A site that mixes hydrophobic surface with charged side chains poses a double problem: a binder must cover the first without burying the second unpaired. The target here was an actinomycete protein annotated as barstar (barnase inhibitor), and its site lay mostly on β-strands, with a tryptophan and an arginine supplied by loops. The binder was a 79-residue miniprotein.

Target sequence: MLPVMAKTLLRRRDGTFGALDETARTRRGEYVEGAIVLTVWGVEVLDTTLWDDVDHLWGYLADIVEDLVDGKDGGTYFPDQPVELSFRNIPREHVVVSVRAGEEKRTAAAPKDALLDALRTAGNEFFDWLDHVAPVDSGRERAKLNHRR

Starting binder: DDEFVRVLRKMEDALEEFLEENDIDVSVEDLELGILGPRDGEVDGFPYRYQAKFEGEVDGEEREFALRMDENDNIRIRA

All structures and effects on binding were computed from a prediction of the interface, and none was measured.

At the start, the binder's first helix lay against the target's Ile90, Pro91, Arg92, Val96 and residues 107 to 109. A binder loop hydrogen-bonded to Arg92, and the binder's first strand ran past the target's Trp41 and His94. Each trial made substitutions in the parent, the best design up to that point, and was compared with it.

## Trial 1: Helix and loop

Glu12Pro + Leu31Glu ranked lower, and the starting design remained the parent. The binder's Glu12 had formed a salt bridge with the target's Arg92, while the backbone of its Leu31 hydrogen-bonded to the same arginine. The variant could not be placed reliably. Proline removes the charge and disrupts helices, a plausible cause, though Glu31 may have contributed.

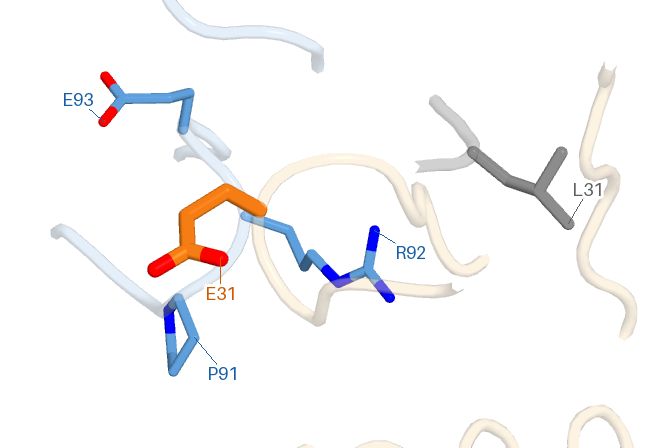
Leu31Glu, overlaid on the parent's pose near the target's Pro91, Arg92 and Glu93, with the old side chain gray, the new one orange and target residues blue. Dashes in these pictures mark polar contacts in a single prediction; only those that persist from model to model count as bonds in the text.

## Trial 2: Positions 12, 35 and 50

Glu12Asp + Ile35Met + Tyr50Trp was predicted to improve binding greatly and became the parent. Asp12 kept the salt bridge to the target's Arg92, Met35 replaced isoleucine against the target's Trp41, and position 50 had no lasting contact before or after. The binder's Arg9 and Leu36 lost their packing on the target's Pro91 and Ala109, respectively. A shorter acid or a more flexible hydrophobe may have fitted better, but the contacts did not explain so large a gain.

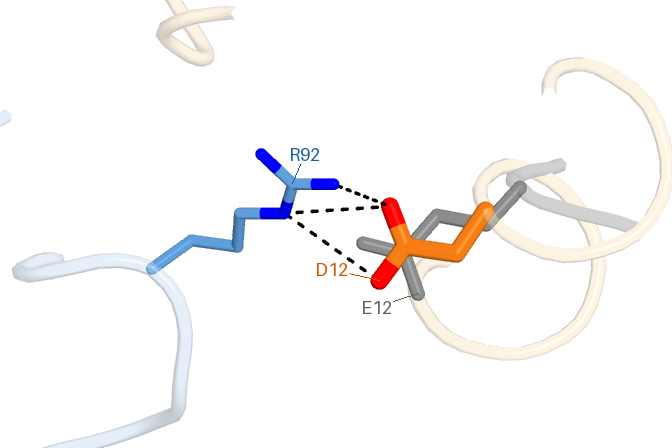
Glu12Asp beside the target's Arg92.

## Trial 3: Positions 12 and 31

With Asp12Glu + Leu31Gln, predicted binding was essentially unchanged, and the parent stayed. Both the salt bridge and the backbone hydrogen bond to the target's Arg92 survived, although the binder's Phe54, in its third strand, stopped packing against that arginine. A bond made by the backbone can outlast a change of side chain, which may explain why glutamine was tolerated.

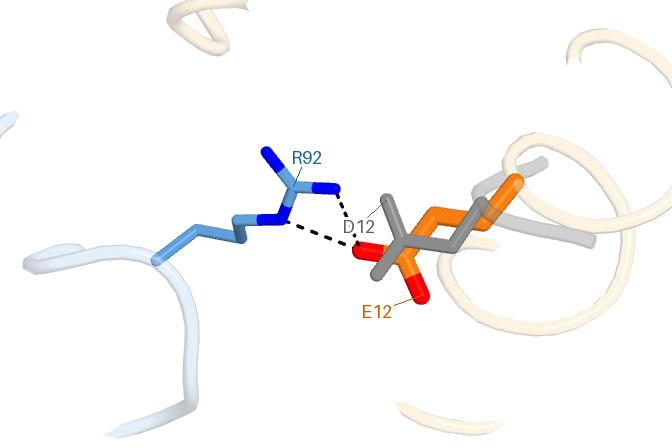
Asp12Glu with the target's Arg92.

## Trial 4: Helix and first strand

Asp12Glu + Leu19Ile + Gly34Leu was predicted to bind worse and was dropped. The binder's Gly34 had made a backbone hydrogen bond to the target's His94, whereas Leu34 only grazed the target's Trp41, His94 and Pro111. Glu12 kept its salt bridge, Phe54 again left the target's Arg92, and position 19 stayed out of contact. Since Glu12 had just been tolerated, crowding at position 34 was the likelier cause.

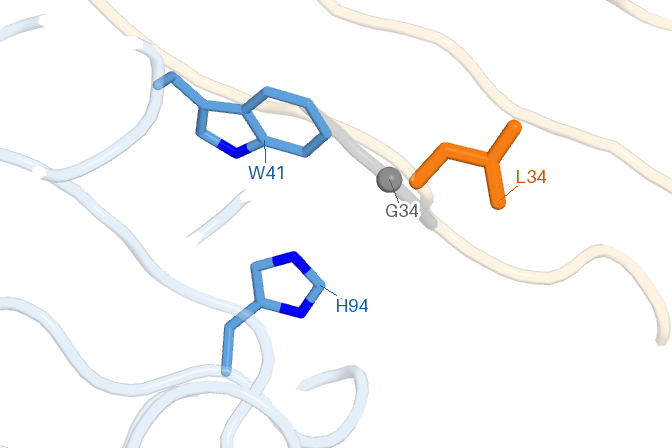
Gly34Leu near the target's Trp41 and His94.

## Trial 5: Positions 37 and 77

Gly37Gln + Ile77Val ranked higher, and both substitutions were carried forward. Gly37, in the binder's first strand, had made no lasting contact, while Gln37 lightly touched the target's Trp41 and Val43. Position 77 remained out of contact. Glutamine may have extended the interface or steadied the strand, which glycine does poorly, but its effect was not isolated.

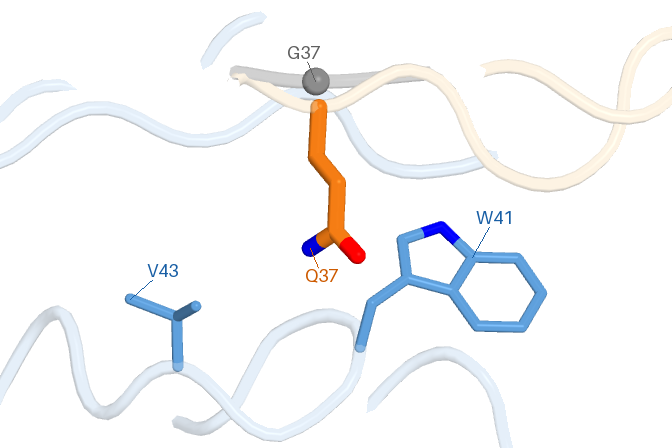
Gly37Gln near the target's Trp41 and Val43.

## Trial 6: Two loop positions

Asp2Arg + Leu31His was predicted to impair binding severely and was discarded. In the parent, the binder's Asp2 paired with the target's Arg88, and the Leu31 backbone bonded to the target's Arg92. No dependable arrangement emerged for the variant. Reversing the charge would set arginine against arginine, although histidine could have shared the blame.

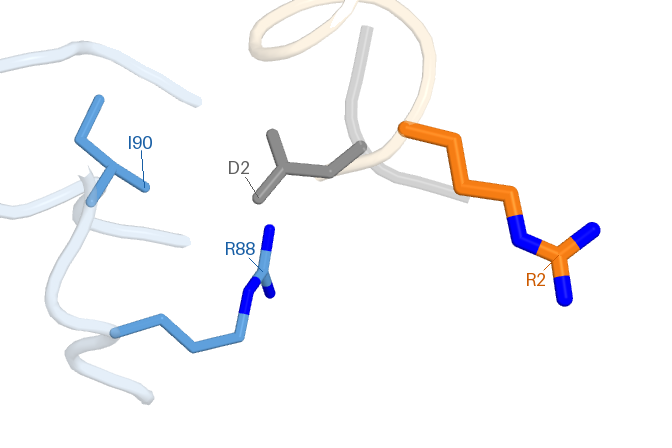
Asp2Arg, overlaid on the parent's pose, near the target's Arg88 and Ile90.

## Trial 7: Positions 33, 34 and 54

Leu33Glu + Gly34Ala + Phe54Val ranked far lower, leaving the parent in place. The binder's Leu33 had rested against the target's Arg92 and His94, with Gly34 bonded to that histidine and Phe54 against the arginine. The variant's position on the target was uncertain. An acid near arginine looks attractive, but arginine also offers a hydrocarbon stem and a flat face, and these substitutions probably stripped away their nonpolar cover.

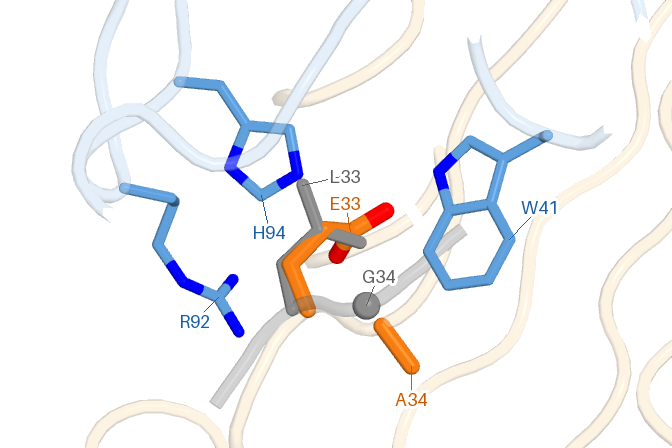
Leu33Glu and Gly34Ala near the target's Trp41, Arg92 and His94.

## Trial 8: Positions 34, 37 and 54

Predicted binding was sharply reduced by Gly34Tyr + Gln37Ile + Phe54Glu, and none was kept. The parent had used these positions to bond to the target's His94, brush its Trp41 and Val43, and cover its Arg92. The variant found no convincing placement. A bulky ring replacing glycine and a charge replacing phenylalanine were both plausible causes.

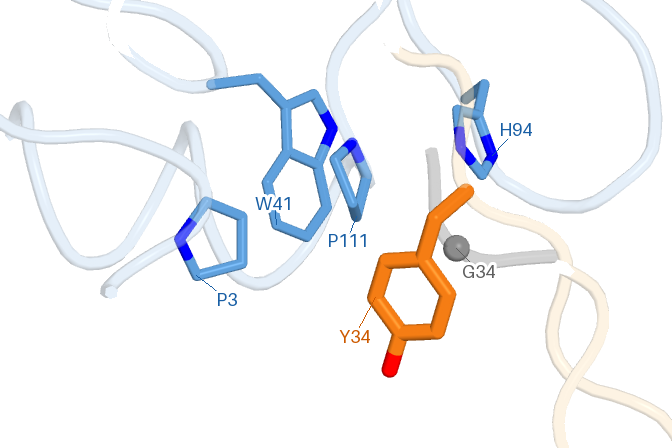
Gly34Tyr among the target's Pro3, Trp41, His94 and Pro111.

## Trial 9: Along the first strand

Gly34Ile + Leu36Phe + Gln37Glu was predicted to be harmful and was set aside. Ile34 exchanged the bond to the target's His94 for glancing contacts with its Trp41 and Pro111. Leu36 had skimmed the target's Trp41 and Ala109, whereas Phe36 packed against its Ile90. Glu37 still brushed Trp41 but no longer Val43. The new aromatic contact apparently could not offset the other changes.

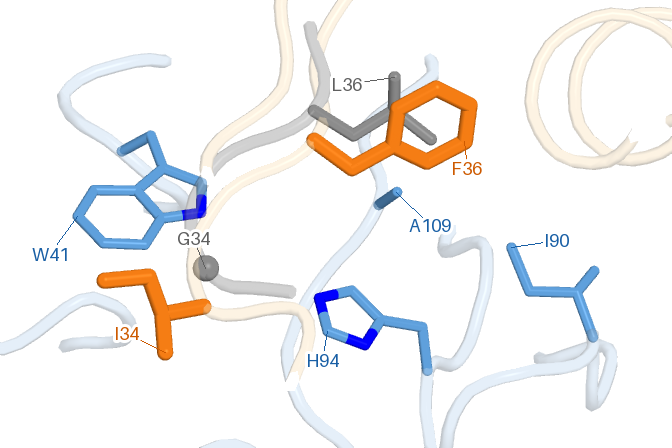
Leu36Phe and Gly34Ile with the target's Trp41, Ile90, His94 and Ala109.

## Trial 10: From loop into strand

Glu29Met + Leu31His + Leu33Met was predicted to bind much worse, so the parent stayed. Met29 lost glutamate's faint contact with the target's Arg92, while His31 kept the backbone bond and Met33 still packed against the target's Arg92 and His94. Elsewhere, the binder's Leu8 and Val28 lost their contacts with Arg92, and its Gly34 lost the bond to His94. The whole segment may have sat differently, so a substitution's neighbours also deserve inspection.

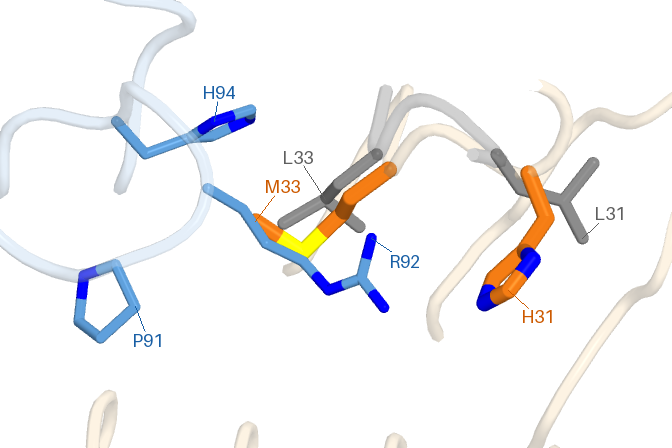
Leu33Met and Leu31His near the target's Pro91, Arg92 and His94.

## Trial 11: Positions 29, 33 and 54

Glu29Gln + Leu33Asn + Phe54Tyr ranked far below the parent and was rejected. All three original side chains had touched the target's Arg92, Glu29 only faintly, and the variant could not be docked with confidence. Asparagine and tyrosine are more polar than the residues they replaced, again suggesting that this arginine favored a nonpolar surround.

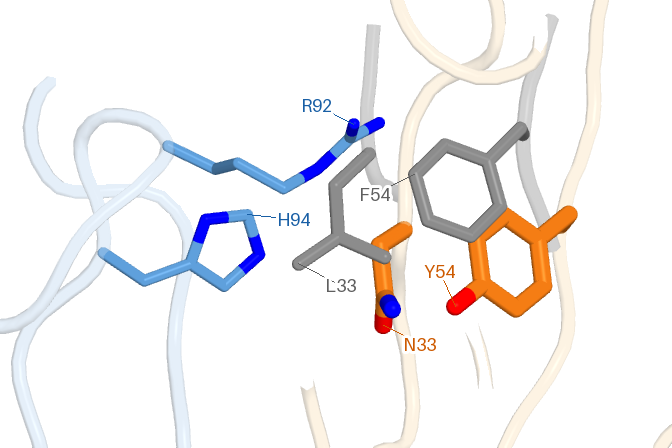
Leu33Asn and Phe54Tyr beside the target's Arg92 and His94.

## Trial 12: Positions 31 and 54

Leu31Met + Phe54Leu was predicted to impair binding and was not retained. Met31 preserved the backbone bond to the target's Arg92, but Leu54 scarcely reached the arginine that phenylalanine had packed against. The binder's Leu8 also lost contact with the target's Pro91. Hydrophobicity alone may have been insufficient at position 54, where a ring offers more reach and a flat surface.

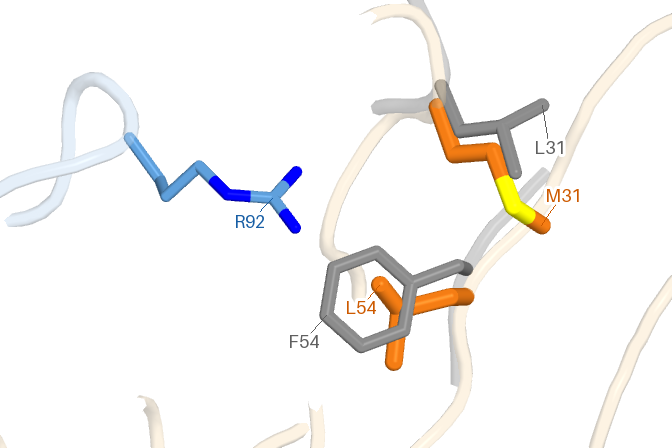
Leu31Met and Phe54Leu around the target's Arg92.

## Trial 13: Positions 29 and 35

Glu29Tyr + Met35Pro was predicted to be harmless but brought no clear gain, so the parent stayed. Tyr29 packed against the target's Arg92, which glutamate had only grazed, and Pro35 maintained contact with the target's Trp41. The binder's Gly34 lost its bond to the target's His94. Either that bond was dispensable or the added packing compensated for it.

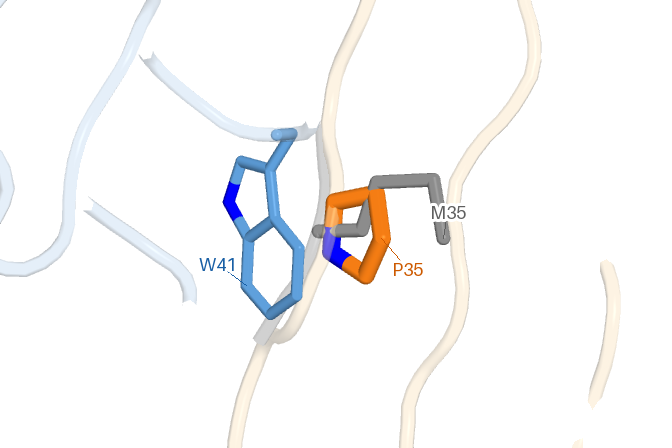
Met35Pro against the target's Trp41.

## Trial 14: Adjacent strand positions

Gly34Ile + Met35Tyr ranked lower and was dropped. Both new side chains packed against the target's Trp41, as Met35 had, while position 34 lost its bond to the target's His94. The previous trial had lost that bond without penalty, so added bulk may have mattered here too. Every replacement of Gly34 so far had accompanied a lower rank, though none was made alone.

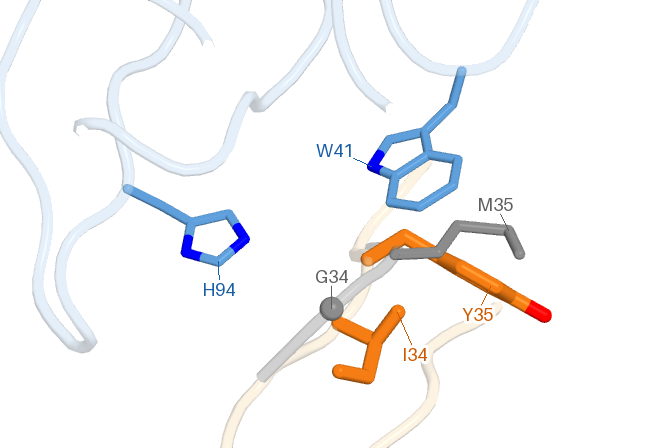
Gly34Ile and Met35Tyr near the target's Trp41 and His94.

## Trial 15: Positions 4 and 38

Phe4Tyr + Pro38Lys was predicted to be helpful and became the parent. Tyr4, in the binder's helix, kept phenylalanine's packing against the target's Val96, Thr107, Ala108 and Ala109, and added hydrogen bonds to the backbone and side chain of Thr107. Position 38 made no lasting contact either way, but the binder's Leu36 now packed against the target's Ala109, and its Gln37 bonded to the backbone of the target's Trp41. The tyrosine hydroxyl and a strand freed of proline may both have contributed.

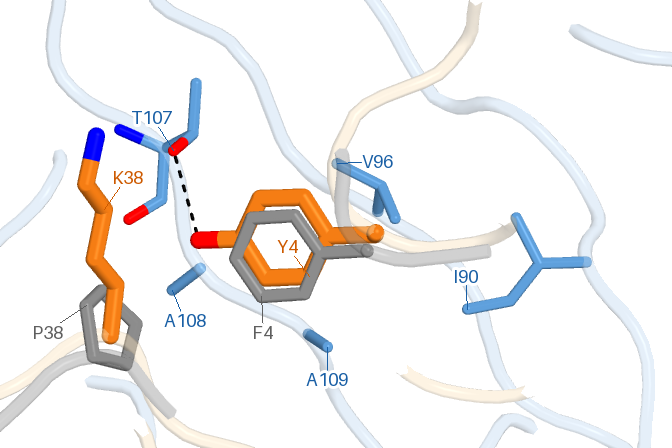
Phe4Tyr with the target's Ile90, Val96, Thr107, Ala108 and Ala109.

## Trial 16: Positions 2 and 8

With Asp2Tyr + Leu8Trp, predicted binding was greatly reduced, and the parent was retained. Tyr2 gave up the salt bridge to the target's Arg88, while Trp8 packed against the target's Pro91 and Arg92 as leucine had. The binder's Asp1 gained contact with the target's Val96, but its Leu36 and Phe54 lost their packing. The missing charge pair, or a large indole displacing the binder, could account for the decline.

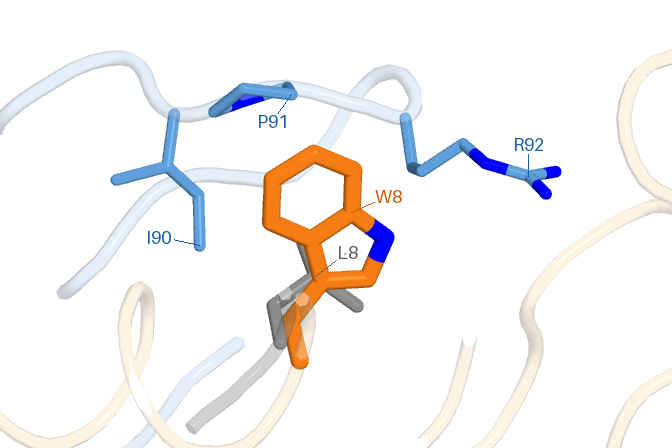
Leu8Trp near the target's Ile90, Pro91 and Arg92.

## Trial 17: Positions 12 and 49

Asp12Glu + Arg49Pro was predicted to bind worse and was discarded. Glu12 kept the salt bridge to the target's Arg92, and the binder's Phe54 once more lost contact with it. Position 49 had no lasting target contact, but proline lacks a backbone NH and may have disturbed the binder's third strand.

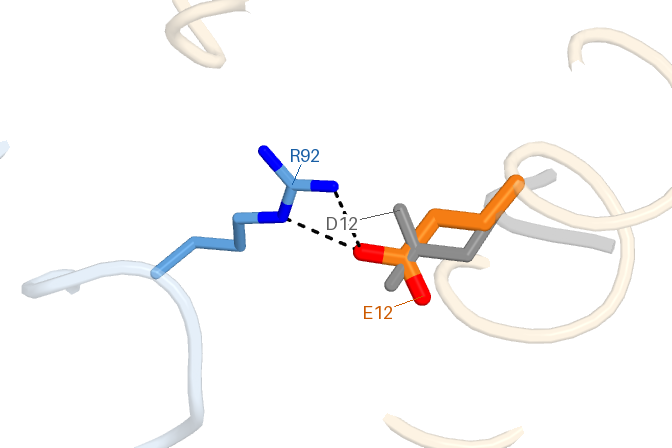
Asp12Glu next to the target's Arg92.

## Trial 18: Two helix positions

Tyr4Ala + Leu8Met ranked far lower, and the parent stood. The binder's Tyr4 had covered the target's Val96 and residues 107 to 109, and its Leu8 the target's Pro91 and Arg92. The variant had no reliable placement. Alanine supplies neither ring nor hydroxyl, making it the likelier cause, although methionine was not tested separately.

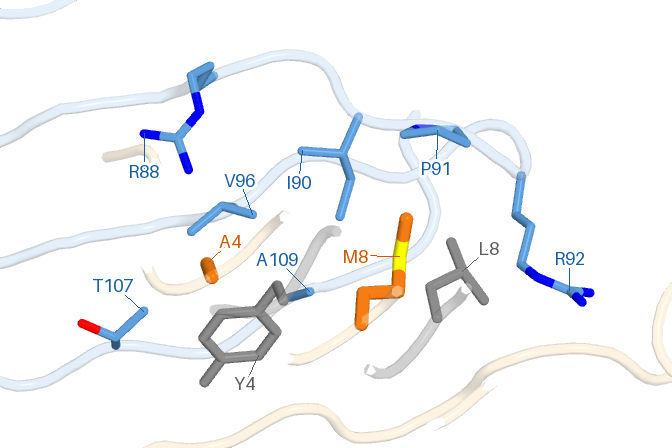
Tyr4Ala and Leu8Met with the target's Pro91, Arg92, Val96, Thr107 and Ala109.

## The resulting design

The best design came from trial 15 and carried Phe4Tyr + Glu12Asp + Ile35Met + Gly37Gln + Pro38Lys + Tyr50Trp + Ile77Val. It ranked far higher than the start, with a confidently predicted interface.

Final binder: DDEYVRVLRKMDDALEEFLEENDIDVSVEDLELGMLQKRDGEVDGFPYRWQAKFEGEVDGEEREFALRMDENDNIRVRA

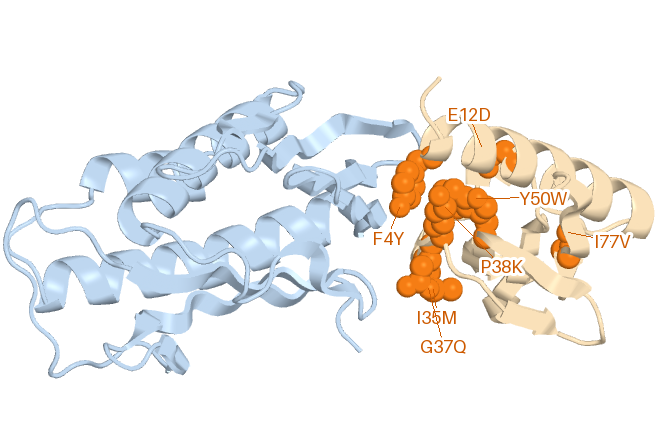
The final complex, with the target pale blue, the binder pale orange and side chains that differ from the start as orange spheres.

The predictions favored surrounding the target's Arg92 with several kinds of chemistry: an acid at binder position 12, backbone hydrogen bonds from positions 28 and 31, and nonpolar packing from Leu8, Leu33 and Phe54. They also favored an acid at position 2 for the target's Arg88, with Val5 against its Ile90. The target's patch of Val96 and residues 107 to 109 suited an aromatic ring at position 4, with tyrosine adding hydrogen bonds. Along the target's Trp41 and His94, the preferred strand had glycine at 34, nonpolar side chains at 35 and 36, and glutamine at 37.

Because substitutions always came in groups, the cautions are inferences. The predictions argued against any side chain at position 34, polar replacements at 33 or 54, histidine at 31, proline at 12 or 49, and giving up either the acid at 2 or the ring at 4.